# Substitutions in an antibody Fv against a four helix bundle protein

The target is a bacterial four helix bundle protein.

Target sequence: MKEFQHKGMASGKWSQFSLVEQLANIGSEVGRSIRWFKANDKERFESSFIRALELFELTLADNRWKGRRKEIARSKEVFCSLLTEPEFFKEIDHEFDSLNEYFLQFGIAANAKKGR

Starting antibody, numbered sequentially along each chain: VH: EVQLVESGGGLVQPGGSLKLSCAASGFTSTVYSDNWVRQAPGKGLEWVARILSKLVEGDTYYADSVKDRFTISRDDSKNTAYLQMNNLKTEDTAVYYCARYDYGPIGSEIYWGQGTLVTVSS VL: QTVVTQEPSLTVSPGGTVTLTCGSSTGAVTTSNYANWVQQKPGQAPRGLIGSTSYRYSGTPARFSGSLLGGKAALTLSGVQPEDEAEYYCLLGYGANLVFGGGTKLTVL

Co-folded model of the target and the binder:
């Protein structure tokens, strides 16, 4: 069972977004996941975490980004590691802040696109 | 071993133009911004302009003090950023630093060049 | 217009502890301002120390730490060394724009 077929409506809209718009949307879910993780809100964390992973997979499957997938996959790997294996990070709040700053750059670019 | 090297500074009269270059080497990241930061003699640091890397679509941003006079650009094939400075004023006299704000998903850092002096005087 | 404010100067004895602060005219500084701390010694180019509020660069001595304190970004030096005498700038992000503070001259006596 392929994820895109189950998400046909979302996948259809997703393919209309540029890469920076896709990564900005992913960044929103990453930020939300971190917020709920730190707040110990398991239900909201799991919901946003699963949604972020789904968006990552949609972006990784988008053929337009074929030459850029290594960077996208690495950011997903960092996201997963921080939130599923937090005990392996000495000062995890530093890593959360860095990941949020990384994704902010795509939000800046996406907003510039909308205003222009 | 990363490196930023500025060039193109010099003496220019008010109303003149200069183009600064910042050659980057040794960097492997793809999400970054190149920035120009200036420091007038005896003064603090002032952010001047920013260009985002190609992966984040290369948008440019300027401090109000230089907007419409300065233009930041980048040649990705040379890994070099530029600052075109037009209609220069005496208050633009400063050491101009190139700074790369490198946004890794693990951690972010700002790398600095050694600076190039721009003197605007009659 | 956004102003970022730092103490103009501070003095500390060798081995002492000092905290530099960085305030914003727009309100409390949060992690969303991704504060950076930059050191500059006389006659030298700036050198990054801390990013994203508290991330210590790999070459930054462990005696430097970054935090948020009382609605400001803070740089704490514990066990200050004579070579820490320098000017320290904070840099705050406001979306796409970056704003430096006025700098703090740290004297080690």
């Amino acid at each position: 069972m392929k994820e895109f077929q189950h998400k046909g409506m979302a996948s259809g809209k997703w393919s209309q977004f540029s890469l920076v718009e896709q990564l900005a949307n992913i960044g929103s879910e990453v930020g939300r996941s971190i917020r709920w993780f730190k707040a110990n809100d398991k239900e909201r964390f799991e919901s946003s975490f699963i949604r972020a992973l789904e968006l990552f997979e949609l972006t990784l499957a988008d053929n337009r980004w074929k030459g850029r997938r290594k960077e996208i996959a690495r950011s997903k790997e960092v996201f997963c590691s921080l939130l599923t294996e937090p005990e392996f990070f000495k000062e995890i709040d530093h890593e959360f802040d860095s990941l949020n700053e990384y994704f902010l750059q795509f939000g800046i670019a996406a907003n510039a696109k909308k205003g222009r | 071993e990363v490196q930023l090297v500025e060039s193109g500074g010099g003496l220019v009269q008010p109303g003149g133009s200069l183009k600064l270059s910042c050659a980057a080497s040794g960097f492997t990241s793809t999400v970054y911004s190149d920035n120009w930061v200036r420091q007038a003699p005896g003064k603090g640091l002032e952010w001047v302009a920013r260009i985002l890397s190609k992966l984040v679509e290369g948008d440019t941003y300027y401090a109000d003090s230089v907007k419409d006079r300065f233009t930041i650009s980048r040649d990705d094939s040379k890994n070099t950023a530029y600052l075109q400075m037009n209609n220069l004023k005496t208050e633009d006299t400063a050491v101009y630093y190139c700074a790369r704000y490198d946004y890794g998903p693990i951690g972010s850092e700002i790398y600095w060049g050694q600076g190039t002096l721009v003197t605007v005087s009659s | 217009q956004t102003v970022v404010t730092q103490e103009p100067s501070l003095t500390v004895s060798p081995g002492g502890t000092v905290t530099l602060t960085c305030g914003s005219s727009t309100g409390a500084v949060t992690t969303s301002n991704y504060a950076n701390w930059v050191q500059q010694k006389p006659g030298q180019a700036p050198r990054g120390l801390i990013g994203s509020t508290s991330y210590r660069y790999s070459g930054t001595p462990a005696r430097f730490s970054g935090s948020l304190l009382g609605g400001k970004a803070a740089l704490t030096l514990s066990g200050v060394q004579p070579e820490d005498e320098a000017e320290y700038y904070c840099l705050l992000g406001y979306g796409a724009n970056l704003v430096f503070g006025g700098g703090t001259k740290l004297t080690v006596l």

All structures and binding outcomes here are computed, and none has been measured.

## Serine in place of heavy Pro105, tryptophan in place of light Tyr34

Heavy Pro105 (CDR-H3) rests against target Val78 and Tyr102, and light Tyr34 (CDR-L1) against target Asn100, Glu101 and Leu104. How does this mutant fare?

It scores below the start, with no reliable pose. Losing proline's rigidity or enlarging the aromatic ring could be responsible.

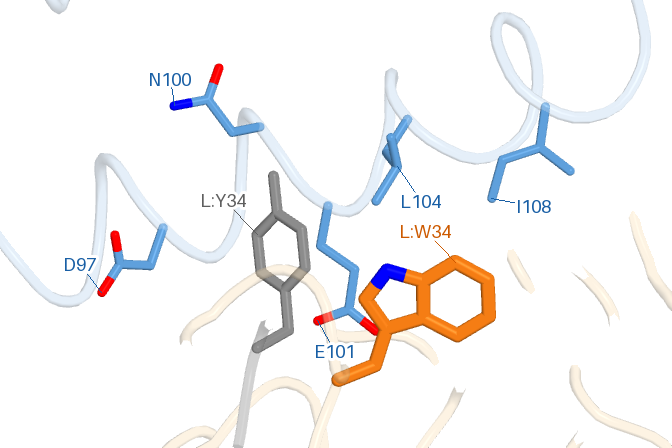
Tryptophan (orange) in place of light Tyr34 (gray), with target Asn100, Glu101 and Leu104 (blue). Only one of the repeated predictions is pictured each time, with dashes for its possible hydrogen bonds; the text counts only contacts that most of the models share.

## Threonines in place of light Ser52 and Ser54

In CDR-L2, Ser52 touches target Asp97 and hydrogen-bonds to target Glu101, while Ser54 bonds to target His94. Do added methyl groups matter?

They are predicted to be harmless but no better, so the start remains the current lead. Both threonines keep those bonding partners, probably because the hydroxyls survive. Light Thr52 also reaches target Ser98, while light Thr54 loses its packing and backbone bond.

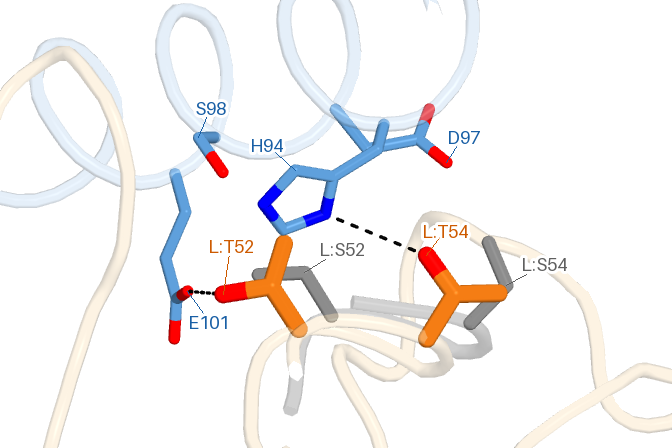
Threonines in place of light Ser52 and Ser54, with target His94, Asp97 and Glu101.

## Glycines in place of heavy Val56 and Ser108

Heavy Val56 (CDR-H2) lies against target Gln105 and Phe106, and heavy Ser108 (CDR-H3) hydrogen-bonds to target Glu101. What follows from removing both side chains?

The substitutions are expected to hurt. The pose is uncertain, but lost contacts and looser loops are plausible causes.

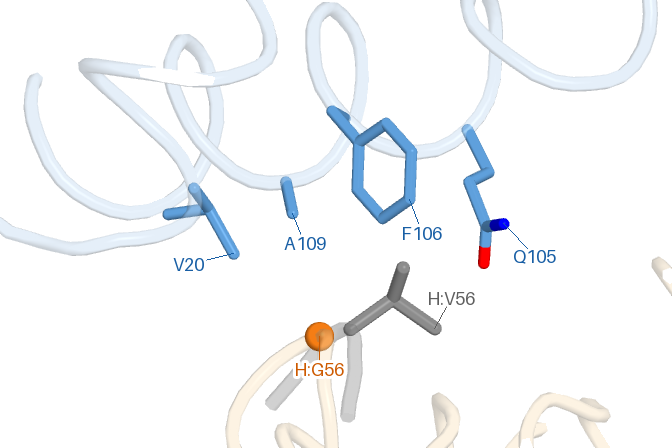
Glycine in place of heavy Val56, with target Gln105 and Phe106.

## Leucine in place of heavy Arg50, tyrosine in place of heavy Ile106

Heavy Arg50 (CDR-H2) hydrogen-bonds to target Gln105, while heavy Ile106 (CDR-H3) grazes target Val78, Glu95 and Ser98. How does this pair compare?

It is inferior by the score, and the antibody cannot be placed confidently. Leucine cannot make arginine's hydrogen bond, and tyrosine may be too bulky.

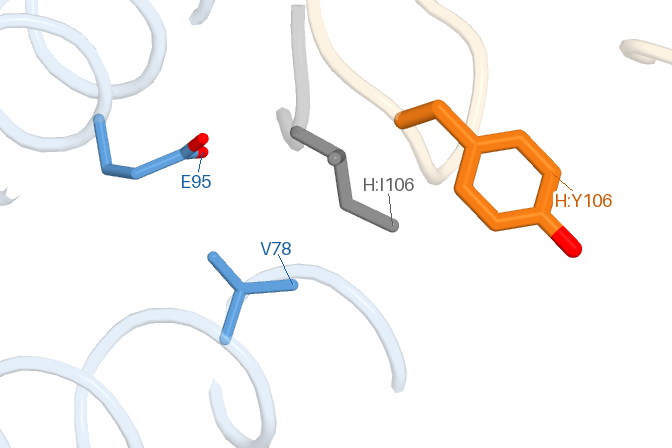
Tyrosine in place of heavy Ile106, with target Val78 and Glu95.

## Aspartate in place of heavy Ser108, asparagine in place of light Tyr55

Heavy Ser108 bonds to target Glu101, and light Tyr55 (CDR-L2) brushes target His94 and Ser98. What happens when both change?

The mutant scores far below the current lead. Without a dependable structure, repulsion between aspartate and target Glu101 is only a reasonable guess.

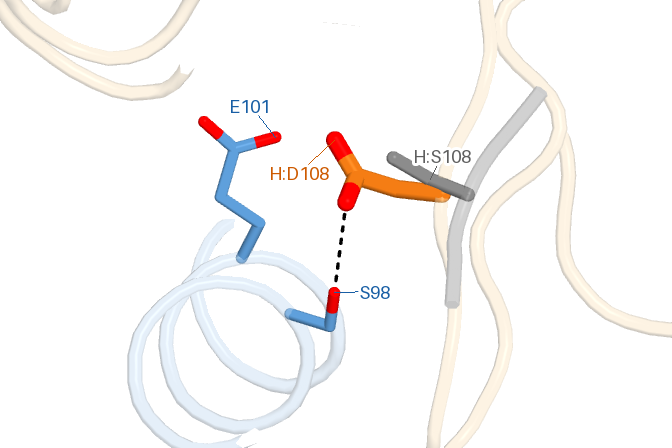
Aspartate in place of heavy Ser108, with target Ser98 and Glu101.

## Leucine in place of heavy Ile106, serine in place of heavy Gly107

Both CDR-H3 residues skim target Ser98, and the isoleucine just reaches target Val78 and Glu95. Do such modest substitutions register?

They are predicted to be very helpful, and this mutant becomes the current lead. Heavy Leu106 settles against target Val78 and Glu95, its backbone bonding to target Ser98, while heavy Pro105 gains a backbone bond with target Leu99. Leucine's branching may fit these helices better, although serine, still making little contact, could help shape the loop.

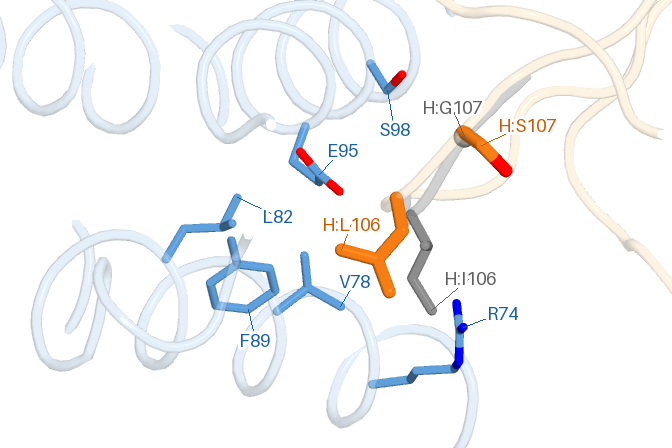
Leucine and serine in place of heavy Ile106 and Gly107, with target Val78, Glu95 and Ser98.

## Lysine in place of heavy Thr30, tryptophan in place of heavy Val56

Heavy Thr30 (CDR-H1) hydrogen-bonds to target Glu71, and heavy Val56 meets target Gln105 and Phe106. How do larger side chains do?

Together they are expected to hurt badly, and no trustworthy pose emerges. Tryptophan may crowd the helix, or lysine may lose threonine's bond.

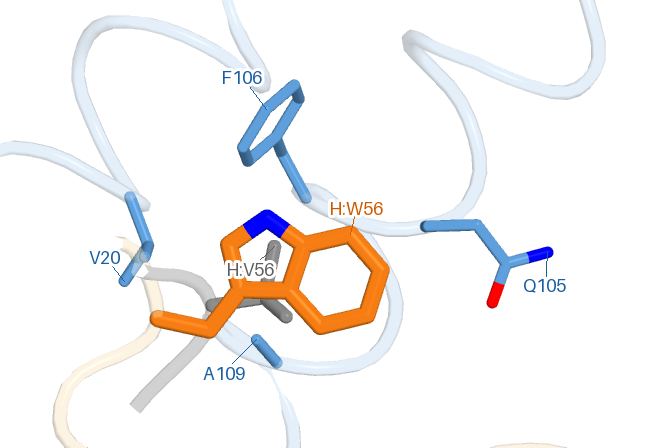
Tryptophan in place of heavy Val56, with target Gln105 and Phe106.

## Threonine in place of heavy Leu55, leucine in place of heavy Val56

These CDR-H2 neighbours both touch target Phe106, and the valine also meets target Gln105. What does shifting bulk between them do?

The mutant is superior by the score and is carried forward. Heavy Leu56 keeps valine's partners, heavy Thr55 makes only glancing contact, and heavy Pro105 gains target Ser75, though some packing elsewhere is lost. A smaller neighbour may give leucine room against the helix.

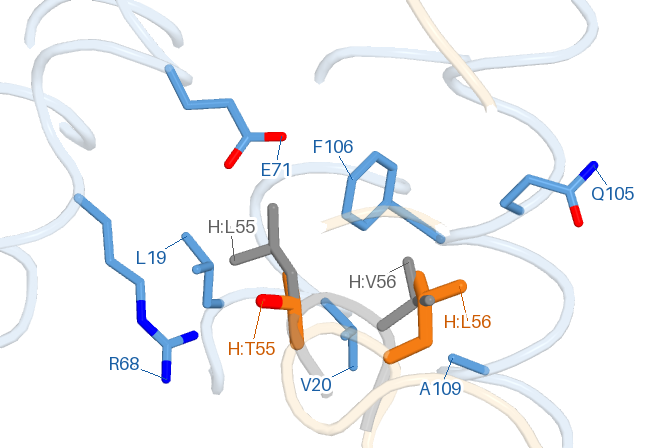
Threonine and leucine in place of heavy Leu55 and Val56, with target Gln105 and Phe106.

## Tyrosine in place of heavy Ser108, serine in place of heavy Ile110

In CDR-H3, Ser108 hydrogen-bonds to target Glu101, while Ile110 has no lasting target contact. Where does this mutant rank?

It scores above the current lead and replaces it. Heavy Tyr108 lies against target Glu101, heavy Ser110 stays off the interface, and heavy Asp59 gains a salt bridge with target Lys113. These gains may outweigh the hydrogen bonds lost at heavy positions 101, 106 and 108, but neither substitution is tested alone.

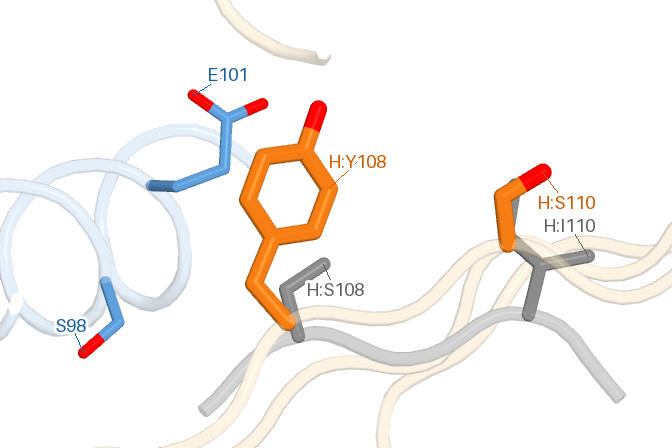
Tyrosine and serine in place of heavy Ser108 and Ile110, with target Ser98 and Glu101.

## Glycine in place of heavy Pro105, tyrosine in place of heavy Ser107

Heavy Pro105 now touches target Ser75, Val78 and Tyr102, with backbone bonds to target Ser98 and Leu99. Heavy Ser107 only grazes target Ser98. What does replacing them do?

It is predicted to be very harmful. The tyrosine reaches target His94 and bonds to target Glu95, but glycine merely brushes target Ser98. Proline's packing and stiffness probably matter more than the added contacts.

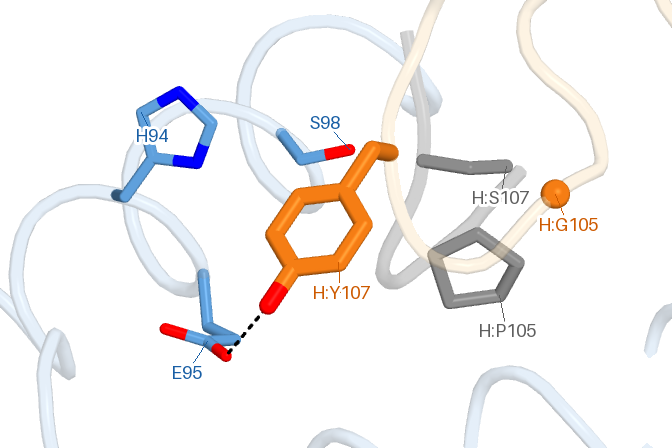
Glycine and tyrosine in place of heavy Pro105 and Ser107, with target His94, Glu95 and Ser98, the old binder overlaid on the new pose.

## Asparagine in place of heavy Thr30, leucine in place of heavy Tyr103

Heavy Thr30 bonds to target Glu71, and heavy Tyr103 (CDR-H3) spans target Glu101, Tyr102 and Gln105. How do the replacements compare?

By the score they are far inferior. The pose is unresolved, so contacts cannot show why.

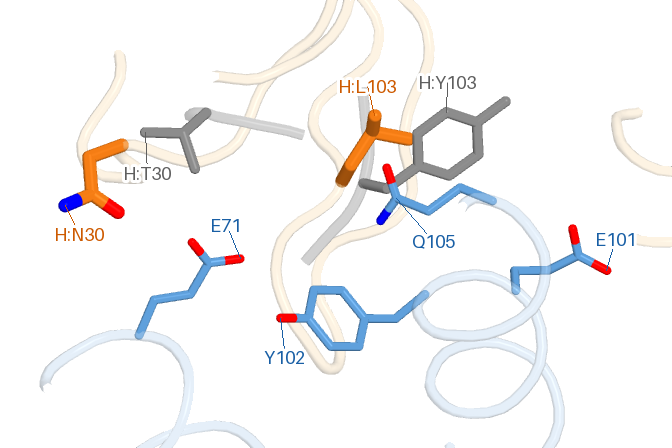
Asparagine and leucine in place of heavy Thr30 and Tyr103, with target Glu71 and Tyr102.

## Asparagine in place of heavy Tyr103, histidine in place of heavy Leu106

The tyrosine covers target Glu101, Tyr102 and Gln105, and the leucine target Val78 and Glu95. What do more polar residues bring?

The mutant scores far below the current lead. Histidine bonds to target Glu95, but asparagine loses target Glu101, and heavy Pro105 loses its bond with target Leu99. New hydrogen bonds apparently cannot replace the earlier fit.

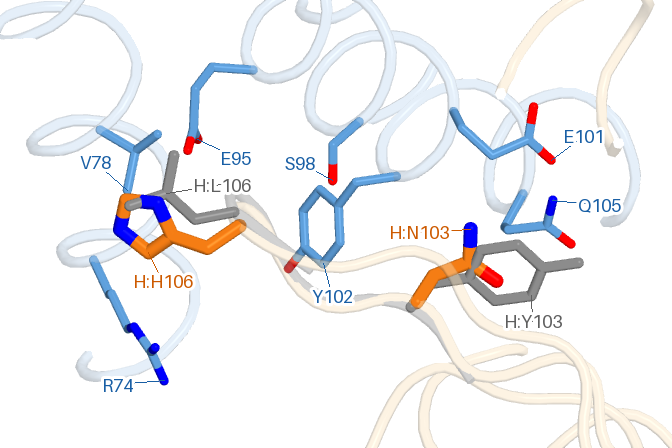
Asparagine and histidine in place of heavy Tyr103 and Leu106, with target Glu95 and Tyr102.

## Leucine in place of heavy Tyr103, arginine in place of heavy Leu106

The same residues change, the tyrosine beside target Tyr102 and the leucine beside target Glu95. What does a positive charge near that acid do?

The pair is expected to hurt greatly. Arginine forms a salt bridge with target Glu95 and leucine keeps tyrosine's partners, so contacts explain little. Heavy Pro105 does lose its bond to target Ser98, suggesting a shifted loop.

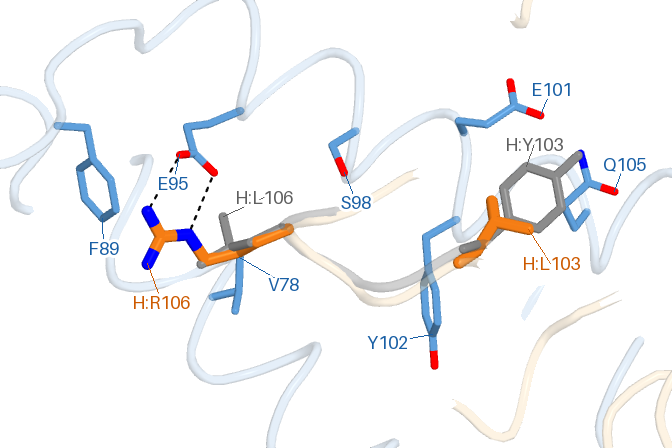
Leucine and arginine in place of heavy Tyr103 and Leu106, with target Glu95 and Tyr102.

## Arginine in place of heavy Tyr103, threonine in place of heavy Tyr108

Both rings touch target Glu101, and the first also meets target Tyr102 and Gln105. How does the antibody fare without them?

The change is predicted to be strongly harmful. Both replacements keep those partners, and arginine adds a salt bridge with target Glu101. The contacts leave the drop unexplained, though broad, rigid rings may cover this helix better.

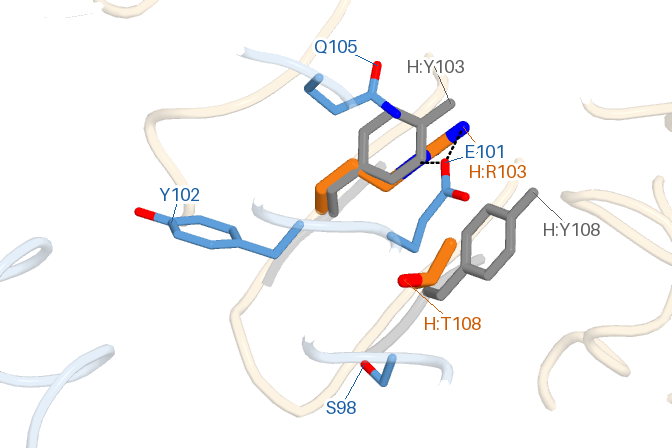
Arginine and threonine in place of heavy Tyr103 and Tyr108, with target Glu101 and Tyr102.

## What the target wants from a binder

The best design carries heavy Thr55, Leu56, Leu106, Ser107, Tyr108 and Ser110 with an unchanged light chain. It scores far above the start, with a confidently predicted interface.

Final sequence: VH: EVQLVESGGGLVQPGGSLKLSCAASGFTSTVYSDNWVRQAPGKGLEWVARILSKTLEGDTYYADSVKDRFTISRDDSKNTAYLQMNNLKTEDTAVYYCARYDYGPLSYESYWGQGTLVTVSS VL: QTVVTQEPSLTVSPGGTVTLTCGSSTGAVTTSNYANWVQQKPGQAPRGLIGSTSYRYSGTPARFSGSLLGGKAALTLSGVQPEDEAEYYCLLGYGANLVFGGGTKLTVL

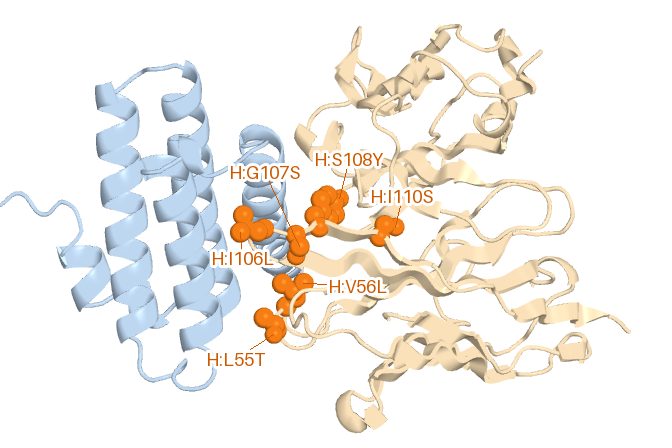
The final complex, target pale blue and binder pale orange, with substituted side chains as orange spheres.

The predictions favor a CDR-H3 with aromatic rings at heavy 103 and 108 around target Glu101, proline at heavy 105, and leucine at heavy 106 against target Val78 and Glu95. They also favor a medium aliphatic residue at heavy 56 against target Gln105 and Phe106. Around this core, heavy Glu57 and Asp59 pair with target Lys113, heavy Thr30 and light Ser52 offer hydroxyls to target Glu71 and Glu101, and heavy Val31 and light Tyr34 add packing.

They disfavor glycine or tryptophan at heavy 56, glycine or aspartate at heavy 108, and trading CDR-H3 packing for hydrogen bonds or salt bridges. Because every substitution comes paired with another, each single-position preference remains an inference.